# Fitting a minibinder to a Rhizobium toxin

This site on a Rhizobium toxin asks a binder to cover greasy side chains while accommodating the charges around them. A leucine and a methionine lie among several arginines and a glutamate, and stretches of exposed backbone offer hydrogen bonds. The binder is a 93-residue minibinder. All structures and binding outcomes described here come from computational prediction rather than measurement.

Target sequence: MAAYRLTQTADARLSGIYEYSHLTFGEAQADAYLIDLHRIFELLAETPFMGRDCSELGTGLRRILHRRHVAFYRIMPEGVLIVYIIGADQLPEKHLRPDQ

Starting binder: EEKEKKIEKYKNELIFLAPGSDVDPKGYAMSIFEVLRKAGVSLDEILKVFKEGYEAYKKKYAGGGPNSDEWIKELEEIYESAKKIVEEAKKKQ

Structure prediction before any mutation:
């Protein structure tokens, strides 16, 4: 059964996204946004070629923009690994090293 | 039951993929195709899933929902990719 996992870096970022959303827009909107992000990660695990190739930023790296964030991930034998999550306005070079 | 759950799921995902997603149309079509084939869905029914998702989205948002023109174009590309994938699969049968 396909599953997703997050690196420690991606998990920390997801927590930060929730905290910001909660403080800024309230619990209901933050909860809904977090649930939606997890839905997209589940979808990536089931349909892993859904995101676009961005091997230029790292070997085997793919990305998907969803709403206000970009998730970077790699395809794994049993699903996907979410490597980084950044704001859609931050585009990726600062958060990835080309040789990772 | 598993087939019908998967059919309903991906029909809905095609309708509600927006807003703001930047999927790879060929990659998404191939991934959905593989999921449905593994669940035992026939080639004709797989293509029907893509067609119905596209048609339902187009009908629901024909009056201009948020980013509707962009998502209609993306869904067209997904559907065109699915047609090619199914055509190729039929040749191998």
């Amino acid at each position: 059964m396909a599953a997703y996992r997050l690196t420690q870096t991606a998990d920390a970022r997801l927590s930060g996204i929730y905290e910001y959303s909660h403080l800024t827009f309230g619990e209901a909107q933050a909860d809904a946004y977090l649930i939606d992000l997890h839905r997209i990660f589940e979808l990536l695990a089931e349909t892993p070629f859904m995101g676009r190739d961005c091997s230029e930023l790292g070997t085997g790296l793919r990305r998907i923009l969803h709403r206000r964030h970009v998730a970077f991930y790699r395809i794994m034998p049993e699903g996907v690994l979410i490597v980084y999550i950044i704001g859609a306005d931050q585009l990726p070079e600062k958060h990835l090293r080309p040789d990772q | 039951e598993e087939k019908e759950k998967k059919i309903e799921k991906y029909k809905n995902e095609l309708i509600f993929l927006a807003p703001g997603s930047d999927v790879d149309p060929k990659g998404y079509a191939m991934s959905i195709f593989e999921v449905l084939r593994k669940a035992g869905v026939s080639l004709d029914e797989i293509l029907k899933v893509f067609k119905e998702g596209y048609e339902a989205y187009k009908k629901k948002y024909a009056g201009g929902g948020p980013n509707s023109d962009e998502w209609i174009k993306e869904l067209e590309e997904i559907y065109e990719s699915a047609k090619k994938i199914v055509e190729e699969a039929k040749k191998k049968q």

The target presents a helix bearing R39, L43 and E46, a loop from T47 to R52, and a strand from R62 to H66. The binder's first helix meets the target helix, its following loop reaches the target's strand and loop, and its second helix rests against that loop. Each design is compared with the reference, the best design so far, which is initially the starting binder. Mutations always refer to the binder.

## The strand edge and the target helix

D22T, in the loop after the first helix, is predicted to leave binding about the same, so the reference stays. Threonine keeps the aspartate's packing and backbone hydrogen bond with target L65, and also leans on target R52. A bond between backbones needs no particular side chain, which probably explains the tolerance.

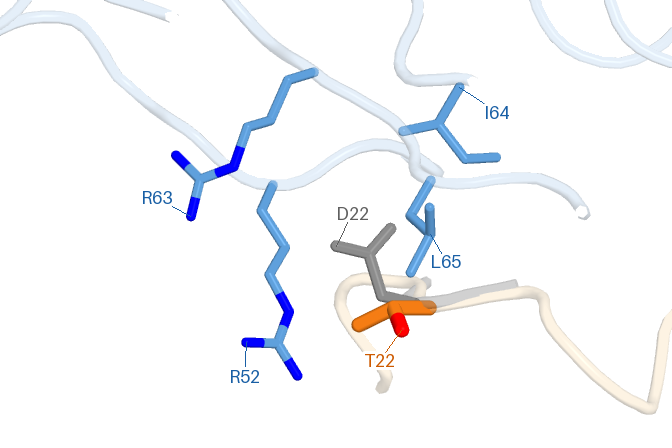
D22T with target R52, R63, I64 and L65, showing the old side chain in gray, the new one in orange and the target's residues in blue. Only one of the repeated predictions is pictured each time, with dashes for its possible hydrogen bonds; some don't hold up in repeat predictions, and the text doesn't count them.

Y10M, in the first helix, is predicted to improve binding and is carried forward. The tyrosine hydrogen-bonds to target E46 and rests on T47, whereas methionine lies against E46. Binder K6 gains a salt bridge to that glutamate, and binder S21 meets target I64. A slimmer, flexible side chain may let the helix settle more favorably.

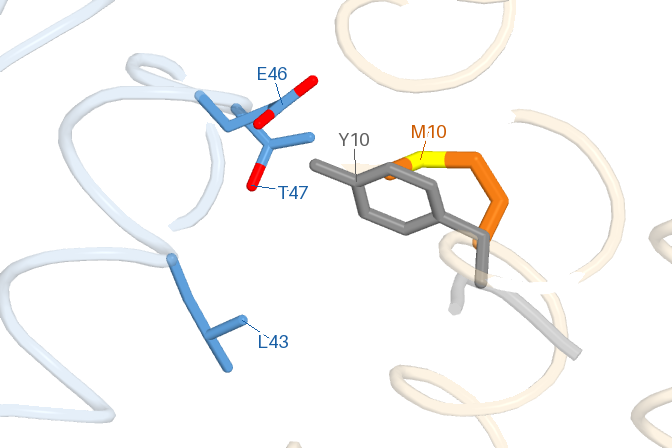
Y10M beside target L43, E46 and T47.

With L17Q, just past the first helix, predicted binding hardly changes, and leucine stays. In the reference it lies against target R39 and L43. Glutamine keeps both contacts and adds a backbone hydrogen bond with R39, perhaps offsetting the loss of hydrophobic surface.

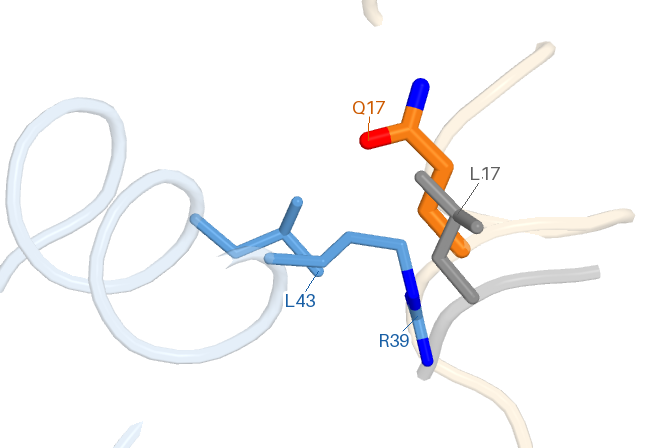
L17Q next to target R39 and L43.

## Around the target loop and helix

G27W, in the second helix, is predicted to impair binding severely and is dropped. The glycine only grazes target F49 and M50, and with tryptophan the binder cannot be placed reliably. The helix probably passes too close to the target loop to admit an indole ring.

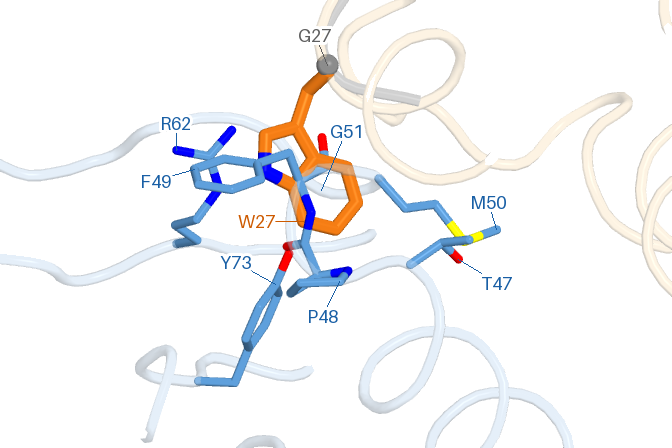
G27W laid onto the earlier design's pose, with target T47 through G51, R62 and Y73.

L17K is predicted to impair binding sharply, so the reference stands. No dependable bound arrangement remains to compare with the leucine's packing on target R39 and L43. Since neutral glutamine is tolerated here, the likely trouble is a positive charge beside the arginine.

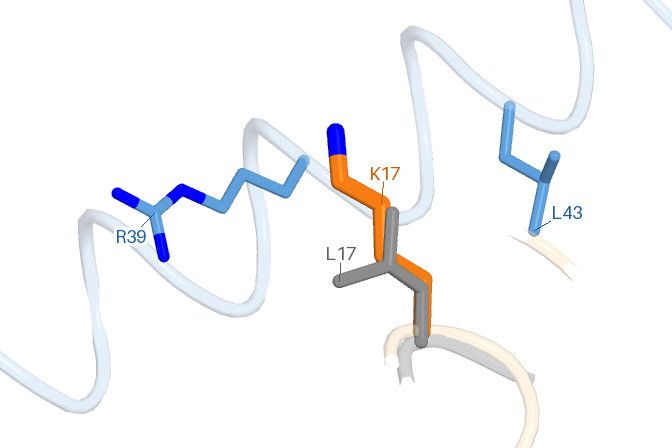
L17K with target R39 and L43.

For M10N, back in the first helix, the prediction is greatly impaired binding, and methionine is retained. Where methionine lies along target E46, asparagine yields no well-defined complex. Both tyrosine and methionine offer reach and nonpolar surface, which a short amide may be unable to replace.

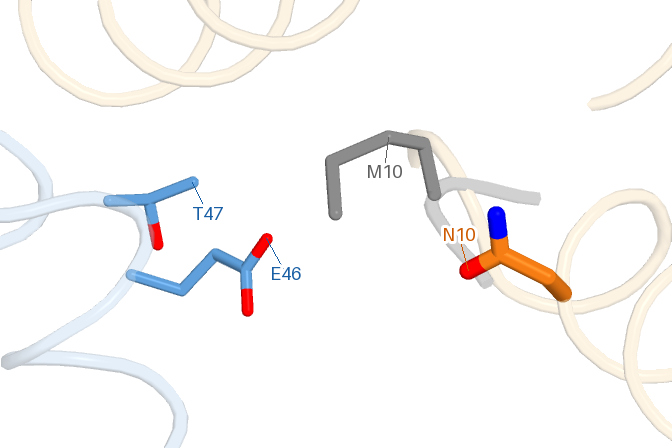
M10N laid onto the earlier design's pose, near target E46 and T47.

D24L, in the binder loop, is predicted to impair binding heavily and is discarded. The aspartate makes a backbone-to-backbone hydrogen bond with target M50, rests against R52 and forms a salt bridge with R62. The leucine design finds no convincing placement, plausibly because it leaves this basic patch without a countercharge.

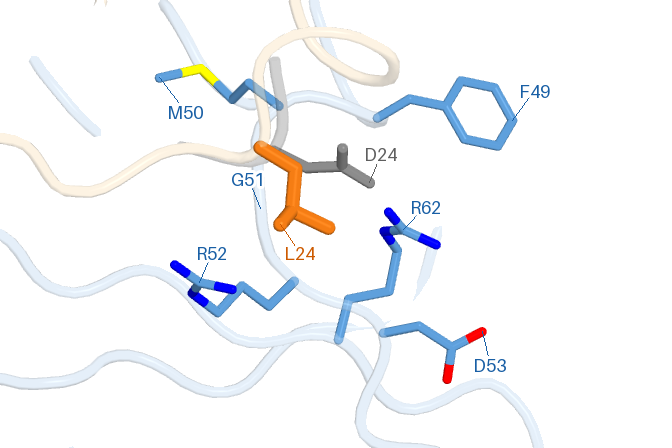
D24L among target F49 through D53 and R62.

The next design combines L17F in the loop with G27W and Y28R in the second helix. It is predicted to impair binding severely, and none of the three is kept. In the reference, L17 meets target R39 and L43, G27 skims target F49 and M50, and Y28 covers target T47 and M50. The variant has no trustworthy bound position. G27W does comparable harm alone, so the other two mutations cannot be judged.

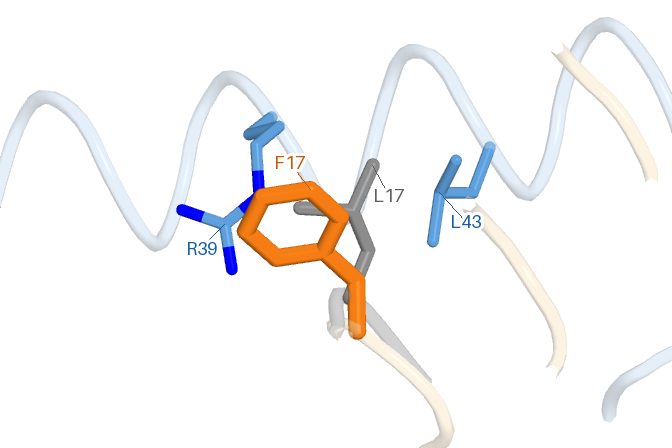
L17F from the combined design, laid onto the earlier design's pose beside target R39 and L43.

## The first helix and the interface rim

F16N, in the first helix, is predicted to improve binding greatly, and this design becomes the reference. The phenylalanine has no lasting target contact, and asparagine merely brushes target R39. The larger changes lie nearby: binder E13 gains a salt bridge with target R39, binder S21 a hydrogen bond to the backbone of target L65, and binder D22 a backbone hydrogen bond with target R52. Meanwhile binder L17 leaves target L43, and S21 gives up target I64 and H66. Removing the bulky ring may let the helix end and loop sit differently, making the benefit mostly indirect.

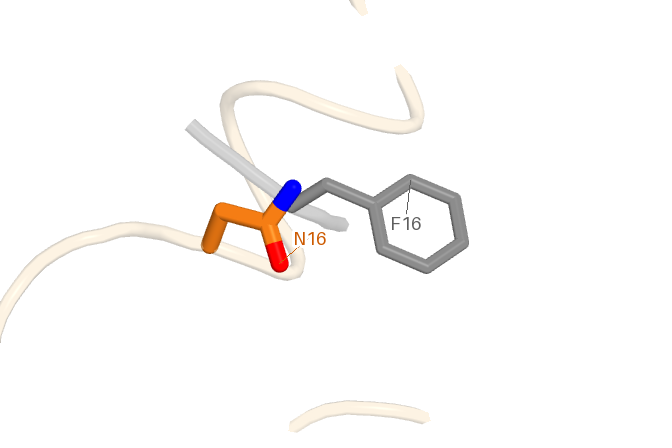
F16N, with no target residue close enough to be drawn.

V41A and G64A, both in loops, come together with E74M in the fourth helix. The set is predicted to improve binding, and all three enter the reference. Positions 41 and 64 make no sustained target contact before or after. Position 74 goes from none to a light touch on target R52, while binder D22 gains a salt bridge with target R63. That pairing may contribute, but no single mutation can be credited.

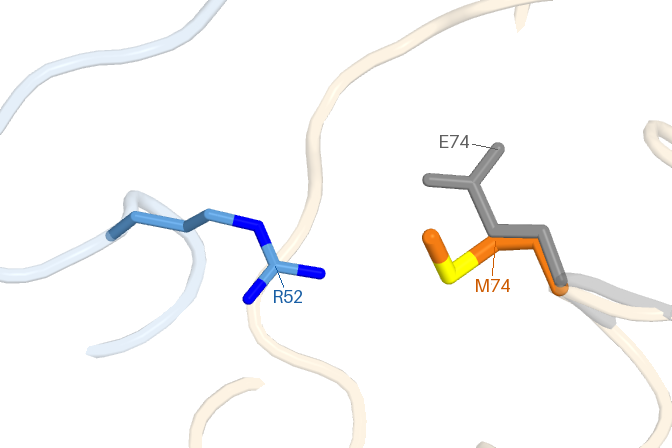
E74M near target R52.

E13Y, in the first helix, is predicted to impair binding strongly, so glutamate stays. Tyrosine keeps the packing on target L43, reaches T47 and hydrogen-bonds to E46, but the salt bridge to R39 is gone. Binder K9 and Y28 gain packing on target E46 and L43 respectively, while binder V35 loses its contact with E46. The added contacts apparently cannot make up for the lost charge pair, and the ring's bulk may also matter.

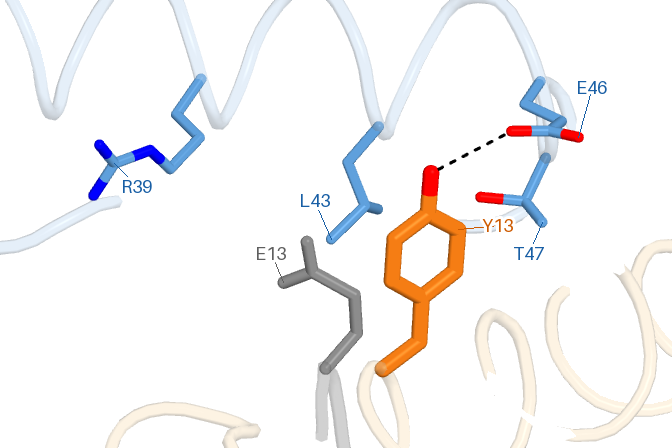
E13Y with target R39, L43, E46 and T47.

## The supporting helices and the arginine patch

G53A, in the third helix, makes little difference to predicted binding and is not adopted. Neither residue engages the target. Alanine generally suits a helix better than glycine, but no advantage shows here.

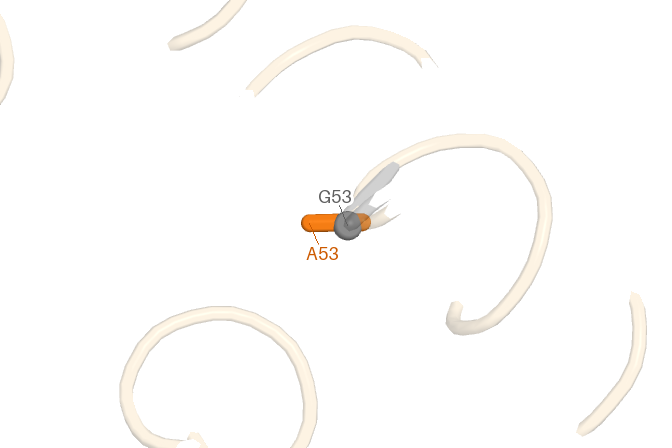
G53A, with no target residue within drawing distance.

K6H and N16S in the first helix, combined with D22E in the loop, are predicted to leave binding essentially unchanged, and the reference holds. Histidine loses the lysine's salt bridge to target E46, and serine brushes target R39 as asparagine does. In the reference, D22 packs against target R52 and L65 and pairs with R52 and R63. Glutamate keeps R63 and L65, loses R52, and adds a backbone hydrogen bond with L65. These effects could be individually small or could cancel.

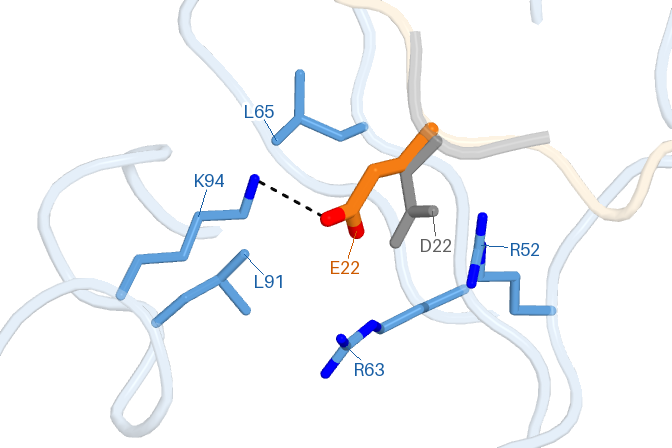
D22E with target R52, R63, L65, L91 and K94.

Under K73E, in the fourth helix, predicted binding stays level, and lysine is kept. Neither side chain has a persistent partner on the target, which probably explains why reversing the charge matters so little.

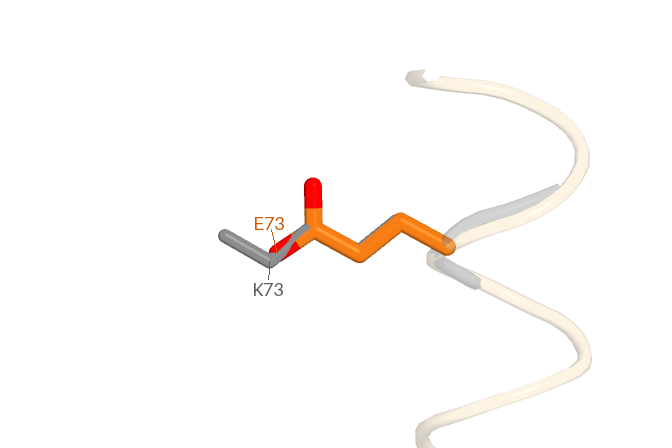
K73E, with no target residue near enough to show.

D22A is predicted to have little effect on binding, leaving the reference in place. Alanine loses the salt bridges to target R52 and R63, yet still packs on L65 and forms a backbone hydrogen bond with it. Together with the threonine and glutamate designs, this suggests that lying against the strand matters more here than carrying a charge.

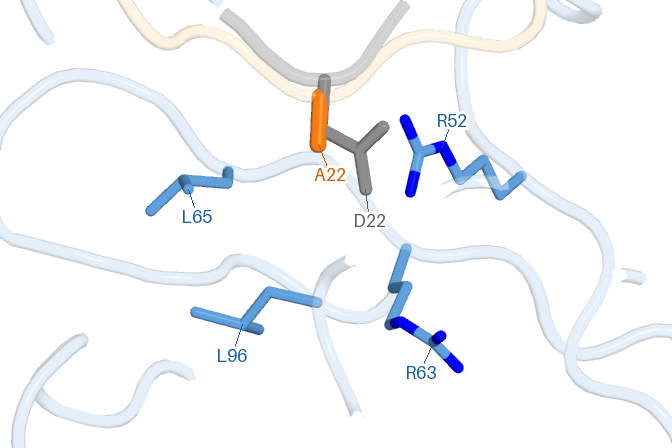
D22A beside target R52, R63, L65 and L96.

K92R, near the end of the fourth helix, is predicted to neither improve nor impair binding appreciably, and is not carried forward. The charge is conserved, and neither residue holds a contact with the target.

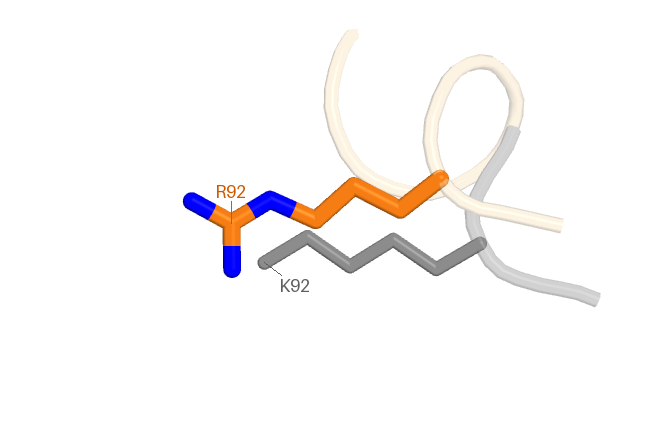
K92R, with no target residue close enough to appear.

D24V, in the binder loop, is predicted to impair binding drastically, so aspartate remains. In place of its contacts with target M50, R52 and R62, there is no reliably placed complex. Valine is smaller than leucine and fares similarly, which points to the missing carboxylate more than to size.

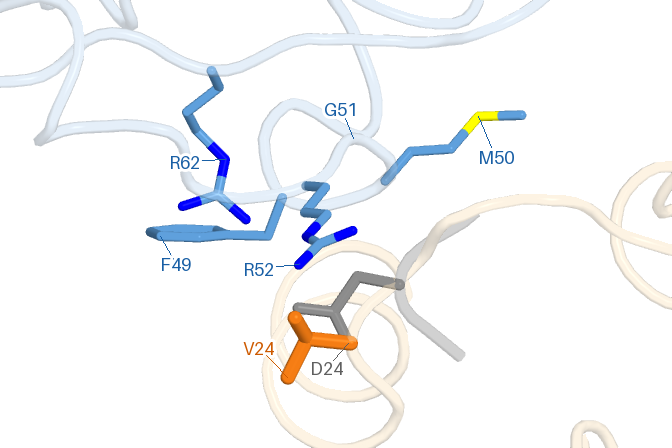
D24V among target F49 through R52 and R62.

## The whole interface

The best design carries Y10M, F16N, V41A, G64A and E74M. It is predicted to bind far better than the start, and its interface is modelled with confidence.

Final binder: EEKEKKIEKMKNELINLAPGSDVDPKGYAMSIFEVLRKAGASLDEILKVFKEGYEAYKKKYAGAGPNSDEWIKMLEEIYESAKKIVEEAKKKQ

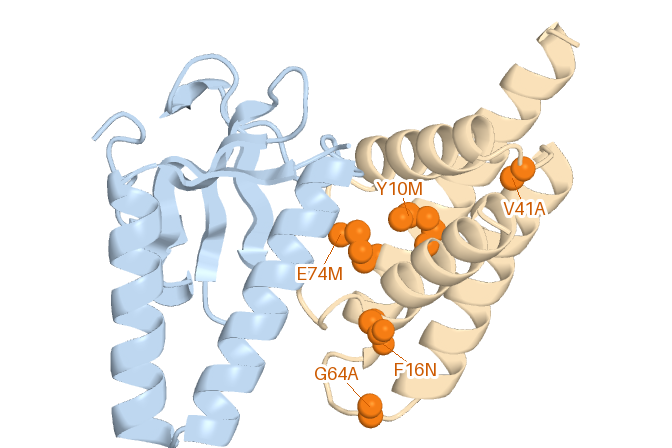
The final complex, with the target in pale blue, the binder in pale orange and the side chains that differ from the start as orange spheres.

The predictions favor acidic side chains at two particular binder positions: D24, facing target R62, and E13, facing target R39. Binder K6 and K9 pair with target E46, although K6 can be replaced in at least one combination. Binder V23 and Y28 cover target M50, and binder S31 hydrogen-bonds to the backbone of target F49, though none of these three is tested alone. Position 22 lies against the target strand and accepts acidic or small neutral side chains.

Elsewhere on the binder, the predictions favor methionine at 10, a small polar residue over phenylalanine at 16, an uncharged leucine or glutamine at 17, and glycine at 27. The things to avoid are asparagine at 10, tyrosine at 13, a positive charge at 17, a bulky ring at 27, and a hydrophobic replacement for the aspartate at 24.